Designing a minibinder against a Telluribacter Hpt domain-containing protein

Target sequence: MVPIQFPDALDNTILQELYADDVNYATLMFELFLSEIVPQVYELKQVAEQQNWPLFRQISHKIKPTFGMVGITQMEHWFDKLEAAQDLQSATEIIDVVHTKLAQVLPVIHSAHTHLKSLQDEN

Starting binder sequence: MRRERRRRLLKLMARFVIEMVKEFIADIEASGRPTNREILRELQETAEELERLLEQMEDGDEEGFRRSREVQIRLLLLYRKLKREQ

Co-folded model of the target and the binder:
Amino acid sequence: MVPIQFPDALDNTILQELYADDVNYATLMFELFLSEIVPQVYELKQVAEQQNWPLFRQISHKIKPTFGMVGITQMEHWFDKLEAAQDLQSATEIIDVVHTKLAQVLPVIHSAHTHLKSLQDEN
Amino acid sequence: MRRERRRRLLKLMARFVIEMVKEFIADIEASGRPTNREILRELQETAEELERLLEQMEDGDEEGFRRSREVQIRLLLLYRKLKREQ
């Protein structure tokens, strides 16, 4: 059994707890995050601008717990703030913080996904 | 503590995948577009299996946590295949 090595910038304790040596599961979860969750984070600004607050809260609530699947531990706090936002100005300020933090970590997530795919090819 | 966090995250991940697949199925049904019925049926059945495993996970059954990973993999592969056909 060879543990998966994830980038240091990610929470490796959580990732080892979730995935251990299951390369297939980890690869699919990172792929899911990149293909399904990241776009929904970017949709939040547009939804807020439309002032569709029920949809805004629904998306925020749904994706809030998913950052742990790729080892990001700081985002849930910001999504709590998004769910509590009551107007466009406050929502936009929090969304901008979230987008900045996501943009900073995305290269690391892509690198981890690429590494996971290379591990799949070795088997 | 470590066991508790892992169990919490696994339940949240299973719940997210179930909800995502159910929304996808509802969108397909509402669209009226032709869809591979065999893959759709397998997707629905696999989502139902994961729901039953989630109940076992809520009861603290470690085998449910382990089996849920296999079912999630199968579910996500079916989801990806059907989504590519849309």

The site on this Hpt domain-containing protein is mostly helical. Binder helix 1 lays Leu9, Met13 and Phe16 across a hydrophobic surface that includes target Leu18, Met29, Leu32 and Ile37. Helix 3 covers target Tyr25 and Leu28 and reaches the acidic Glu31 and Glu36. All structures and outcomes here are computed, with nothing measured in the lab. Each step alters the parent, the best design so far.

1. For the R8Y+Y79T variant, predicted affinity falls sharply relative to the parent. Binder Tyr79 lies against target Glu36 and hydrogen-bonds to it, whereas the shorter threonine finds no lasting partner. Binder Arg8 only grazes the target, so losing the tyrosine is the likelier cause.

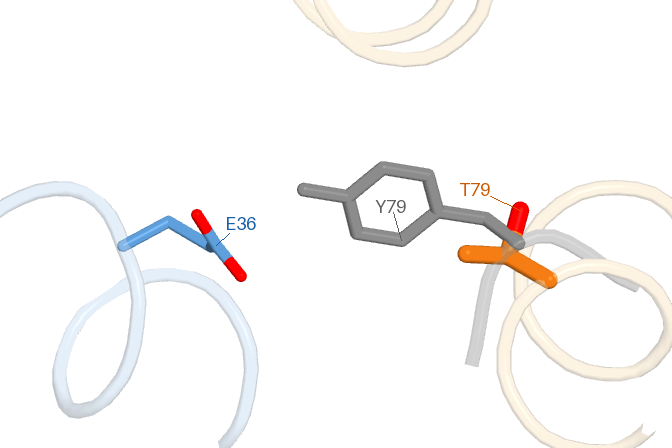
Y79T beside target Glu36, with the old side chain gray, the new one orange and the target blue. The close-ups each come from a single predicted structure, whose polar contacts are dashed; the discussion ignores those that don't recur across predictions.

2. R2G+F16Y is predicted to perform on par with the parent, which stays. Glycine gives up a salt bridge to target Glu17. Binder Tyr16 gains a hydrogen bond to target Gln40 and keeps Ile37, Lys62 and Thr66, but leaves Leu32. Gains and losses may cancel, or each may be small.

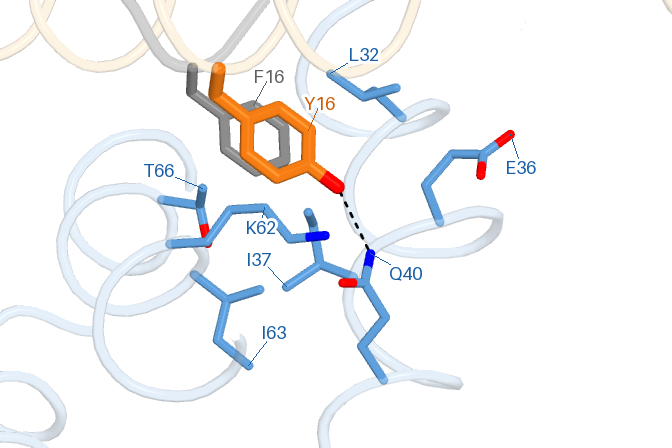
F16Y among target Leu32, Ile37, Gln40, Lys62 and Thr66.

3. Set against the parent, L12F+Q72Y+L77V shows far inferior modelled binding. Binder Tyr72 touches target Tyr25 and Met29 but lacks glutamine's hydrogen bond to Tyr25, and the shorter binder Val77 loses target Leu28. Binder position 12 still meets target Pro65, so suspicion falls mainly on helix 3.

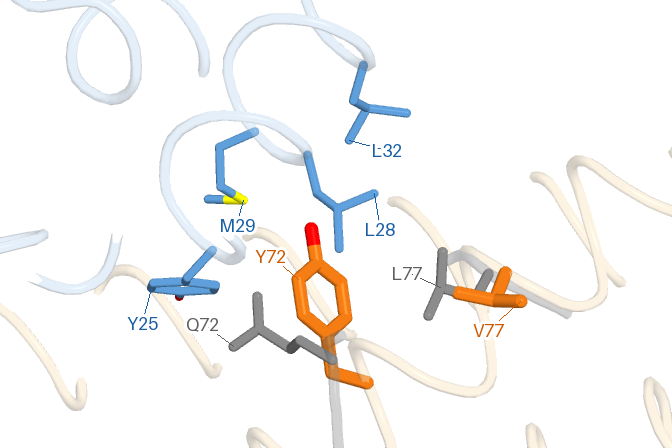
Q72Y+L77V with target Tyr25, Leu28, Met29 and Leu32.

4. R2G+R74K+R80K appears to have no effect on predicted binding and is not kept. Binder Lys80 preserves the salt bridge to target Glu31, suggesting that either positive side chain serves. Binder position 74 makes no lasting contact, and the bridge from Arg2 to target Glu17 looks dispensable.

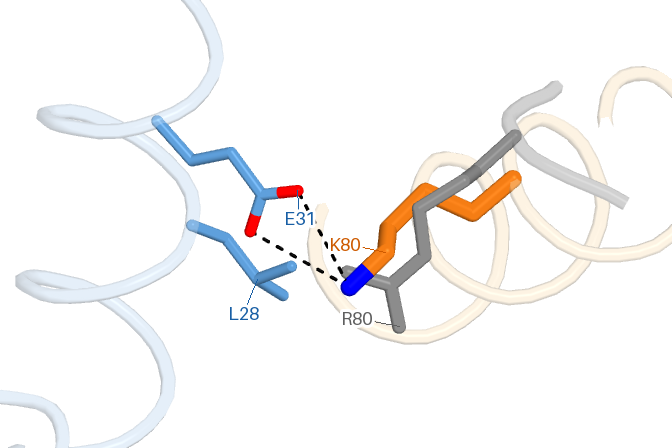
R80K beside target Leu28 and Glu31.

5. If F16Y+R69P is tested, it is expected to come out level with the parent, which stays. Binder Tyr16 again hydrogen-bonds to target Gln40. Proline forfeits arginine's salt bridge to target Asp22 while still resting on Tyr25, so one polar contact is traded for another.

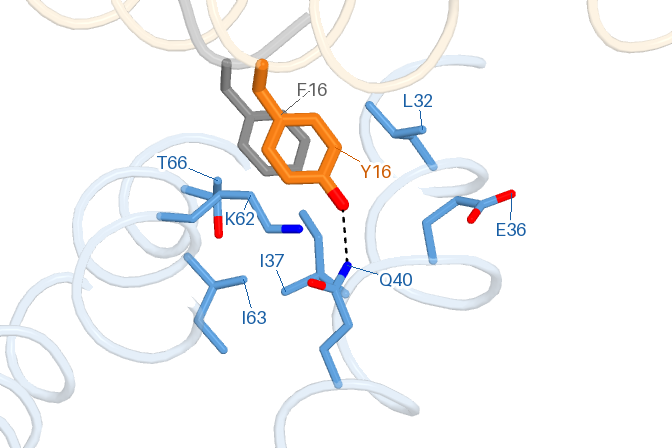
F16Y with target Leu32, Ile37, Gln40, Lys62 and Thr66.

6. For F16Y+I73S, predicted affinity rises, and both changes are carried forward. Binder Tyr16 bonds to target Gln40, while the small Ser73 gives up most of isoleucine's contact with target Tyr25 and Leu28. Since F16Y brings no net gain in its earlier pairings, trimming position 73 may help the helices settle, but the contacts do not establish why this pair wins.

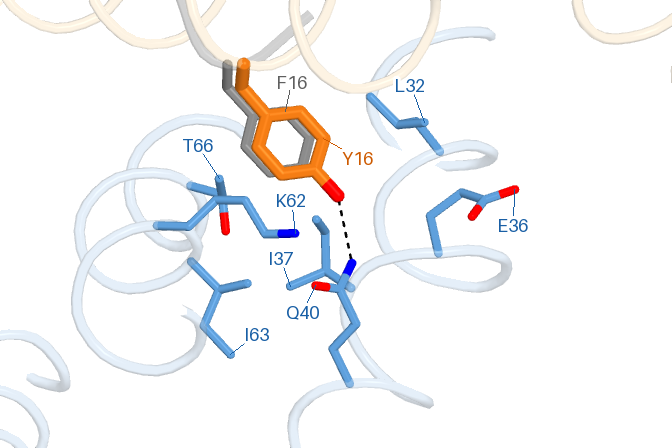
F16Y near target Leu32, Ile37, Gln40 and Lys62.

7. R2Y+R6H+Q72S is predicted to perform worse than the new parent. Binder Tyr2 and His6 both meet target Glu17, although the Arg2 salt bridge goes. Binder Ser72 loses the hydrogen bond to target Tyr25 and hardly reaches its ring. Removing binder Arg2 is tolerated elsewhere, which makes Q72S a plausible culprit.

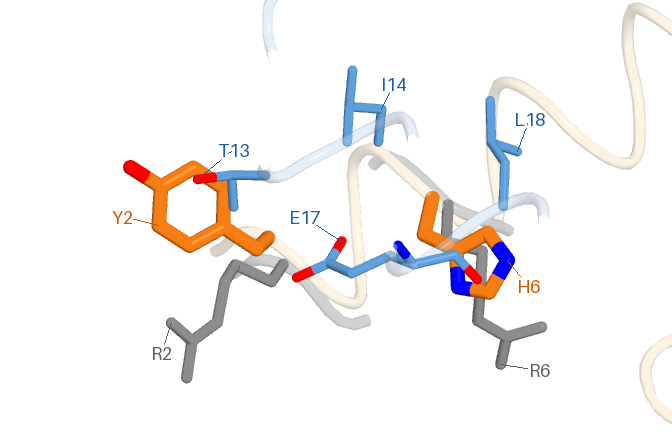
R2Y+R6H with target Thr13, Ile14, Glu17 and Leu18.

8. Compared with the parent, L9M+M20L+R69P shows superior modelled binding and becomes the new parent. Binder Met9 keeps target Gly68 but leaves Ile14 and Leu18, and binder Leu20 keeps target Glu36 but leaves Leu32. Proline drops arginine's hydrogen bonds to the target backbone at Leu18 and Tyr19. Meanwhile, binder Arg5 and Arg6 gain polar contacts with target Glu17. With the changed residues all shedding contacts, the improvement has no obvious explanation.

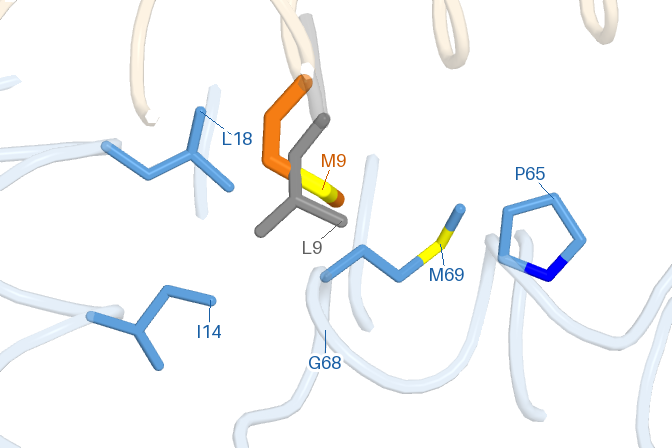
L9M among target Ile14, Leu18, Pro65, Gly68 and Met69.

9. For Y16K+Q72L, predicted affinity falls steeply. Of the tyrosine's target partners, binder Lys16 retains only Thr66, and a flexible charged chain is probably a poor substitute for a ring beside target Leu32 and Ile37. Binder Leu72 still touches target Tyr25 but cannot hydrogen-bond to it.

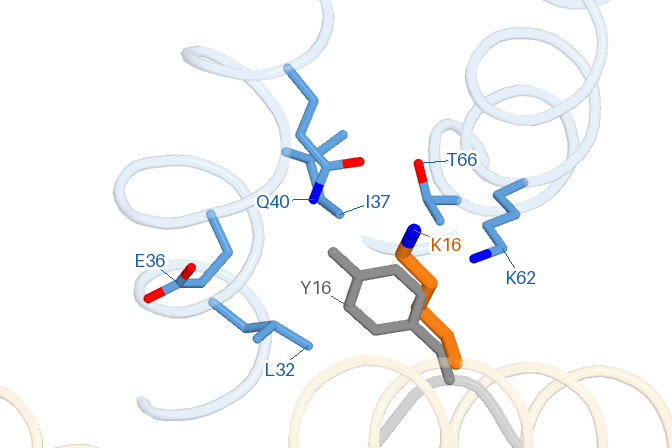
Y16K with target Leu32, Ile37, Gln40, Lys62 and Thr66.

10. L20I+L76Y+L77Y appears to impair predicted binding. Binder Ile20 picks up target Leu32, and binder Tyr76 spreads over target Leu28, Glu31 and Leu32 and hydrogen-bonds to Ser35. Binder Tyr77, however, loses target Leu28. The neighbouring rings may fit less well than leucines, despite the added contacts.

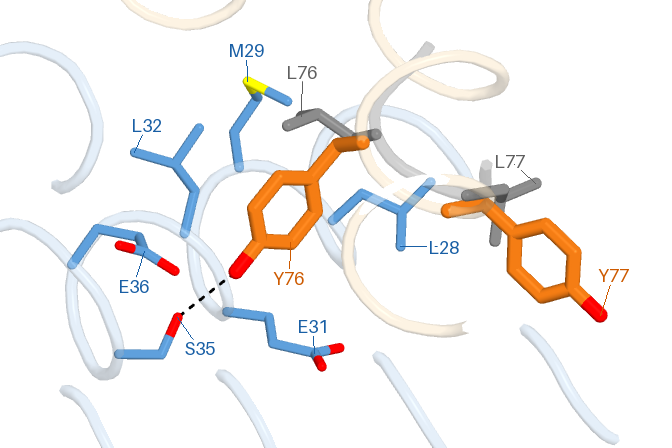
L76Y+L77Y near target Leu28, Glu31, Leu32 and Ser35.

11. If tested, R2G+R3E+R80K is expected to finish level with the parent, so it is not adopted. Binder position 3 has no stable target partner with either charge, Gly2 merely brushes target Glu17, and lysine again maintains the bridge to target Glu31.

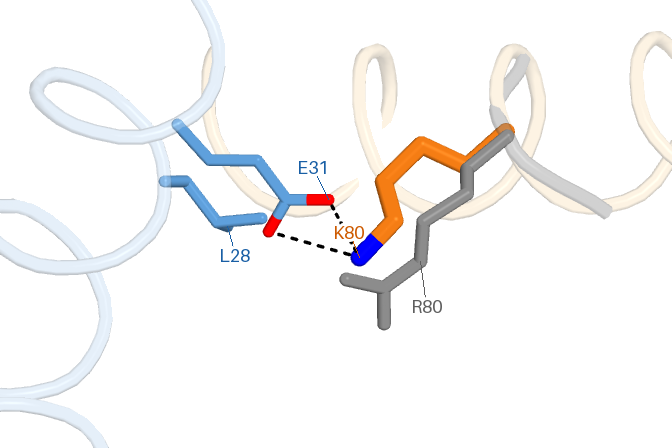
R80K with target Leu28 and Glu31.

12. S73T+K83F is predicted to perform worse than the parent. Binder Thr73 gains contact with target Leu28, but binder Leu76 slips off target Leu32. Phenylalanine cannot replace the salt bridge from binder Lys83 to target Glu36. Either the added bulk or the missing charge could be responsible.

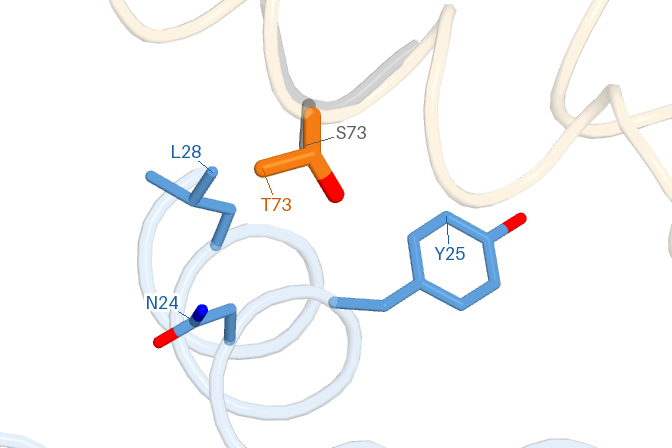
S73T beside target Asn24, Tyr25 and Leu28.

13. Set against the parent, R2A+R80K is indistinguishable in modelled binding and is not kept. Alanine still touches target Glu17 and lysine still pairs with target Glu31, leaving the interface essentially as it is.

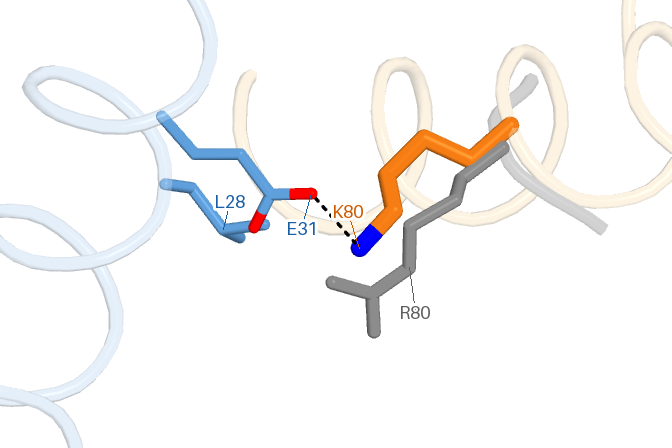
R80K near target Leu28 and Glu31.

14. R6M+Y16W+L76Q appears to weaken predicted binding. Binder Trp16 reaches target Met69 and the backbone of Lys62, but gives up Leu32 and Gln40. Binder Met6 loses the hydrogen bond to the backbone of target Glu17, and binder Gln76 puts a polar amide against target Leu28 and Leu32. Any of these could contribute.

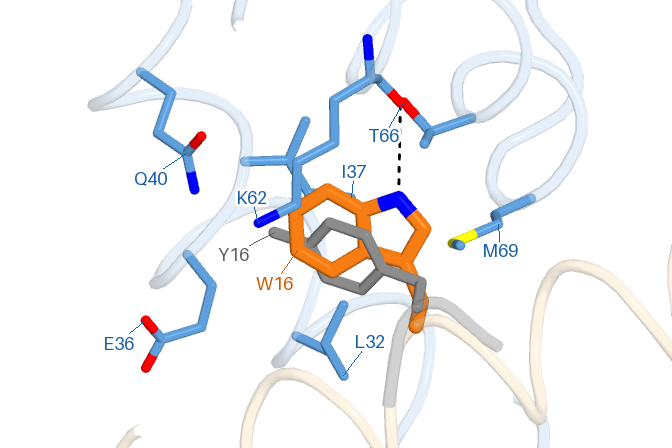
Y16W among target Leu32, Ile37, Gln40, Lys62, Thr66 and Met69.

15. If Y16E+V17S+L77V is tested, it is expected to come out behind the parent. Binder Glu16, like lysine before it, holds only target Thr66. Binder Val77 scarcely reaches target Leu28, while binder position 17 remains marginal. Lost hydrophobic packing is the likely cost.

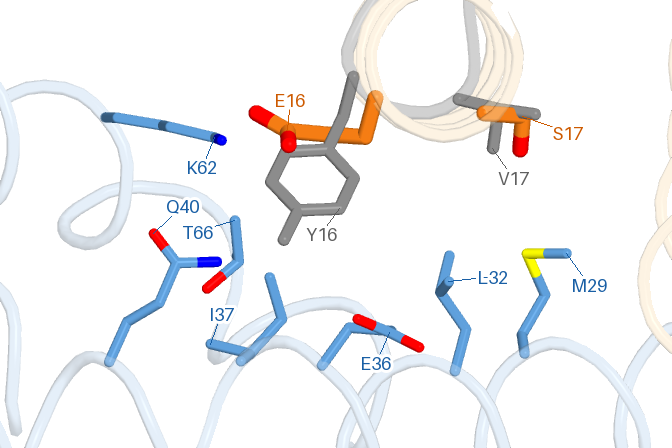
Y16E+V17S with target Met29, Leu32, Ile37, Gln40, Lys62 and Thr66.

16. For P69E+L77F+Y79R, predicted affinity falls sharply. Binder Glu69 brings a negative charge close to target Asp22, probably causing repulsion, and binder Phe77 loses target Leu28. Binder Arg79 forms a salt bridge with target Glu36, which may not replace tyrosine's combination of packing and hydrogen bonding.

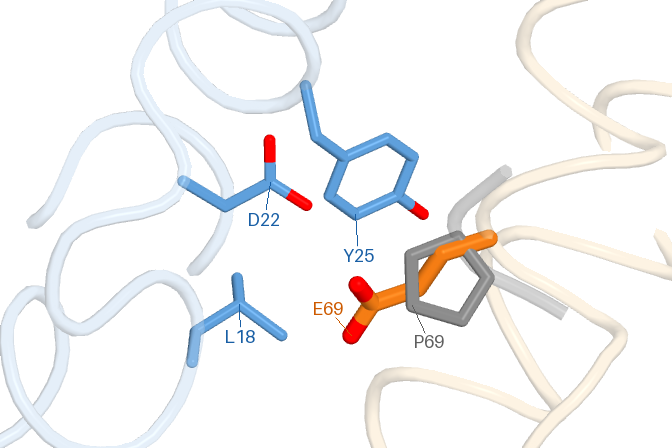
P69E beside target Leu18, Asp22 and Tyr25.

17. P69F+L76N is predicted to perform far worse than the parent. In the parent, binder Pro69 rests on target Tyr25 and binder Leu76 on target Leu32. The variant cannot be placed reliably, so its contacts are unknown, although asparagine would plausibly suit that hydrophobic patch poorly.

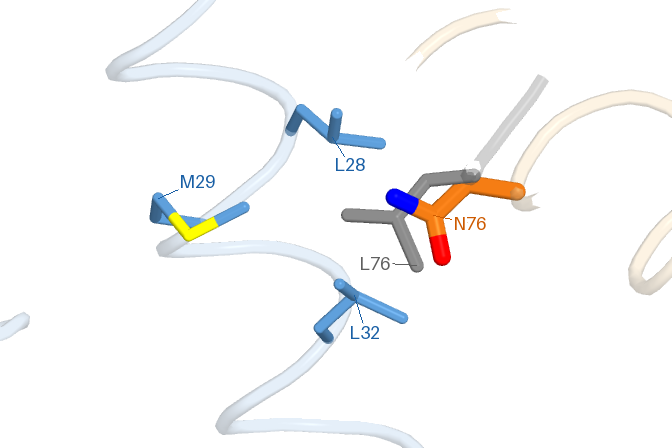
L76N with target Leu28, Met29 and Leu32.

The best design overall comes from step 8 and carries L9M+F16Y+M20L+R69P+I73S. It is predicted to bind better than the start, with a confidently modelled interface.

Final sequence: MRRERRRRMLKLMARYVIELVKEFIADIEASGRPTNREILRELQETAEELERLLEQMEDGDEEGFRRSPEVQSRLLLLYRKLKREQ

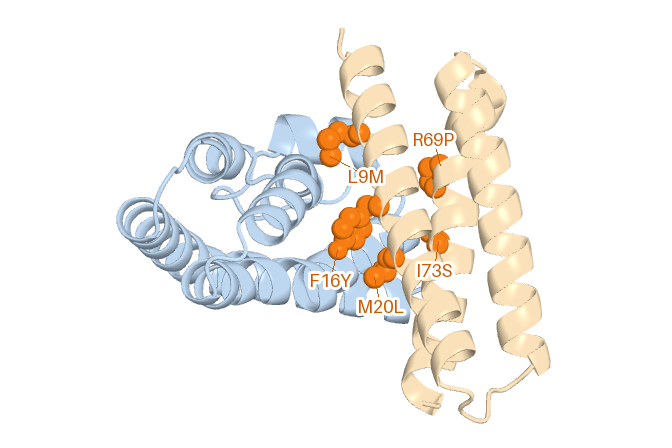
The final complex, with the target pale blue, the binder pale orange and side chains that differ from the start as orange spheres.

On binder helix 1, the predictions favor an aromatic ring at position 16, where tyrosine covers target Leu32 and Ile37 and also bonds to Gln40. Variants with lysine, glutamate or tryptophan there all fall behind. Hydrophobic binder residues at 9, 10, 12, 13 and 20 complete this face, with Arg5 and Arg6 engaging target Glu17. Binder positions 2 and 3 look permissive.

On helix 3, they favor binder Gln72 for its hydrogen bond to target Tyr25, leucines at 76 and 77 against target Leu32 and Leu28, and binder Tyr79 and Lys83 at target Glu36. Either arginine or lysine at binder position 80 suits target Glu31, and the best design has compact residues at 69 and 73. Because changes always come in groups, these preferences are inferences. The predictions argue against an acid near target Asp22, polar or bulky replacements for binder Leu76, shorter or aromatic replacements for Leu77, and giving up the binder's Gln72 or Tyr79.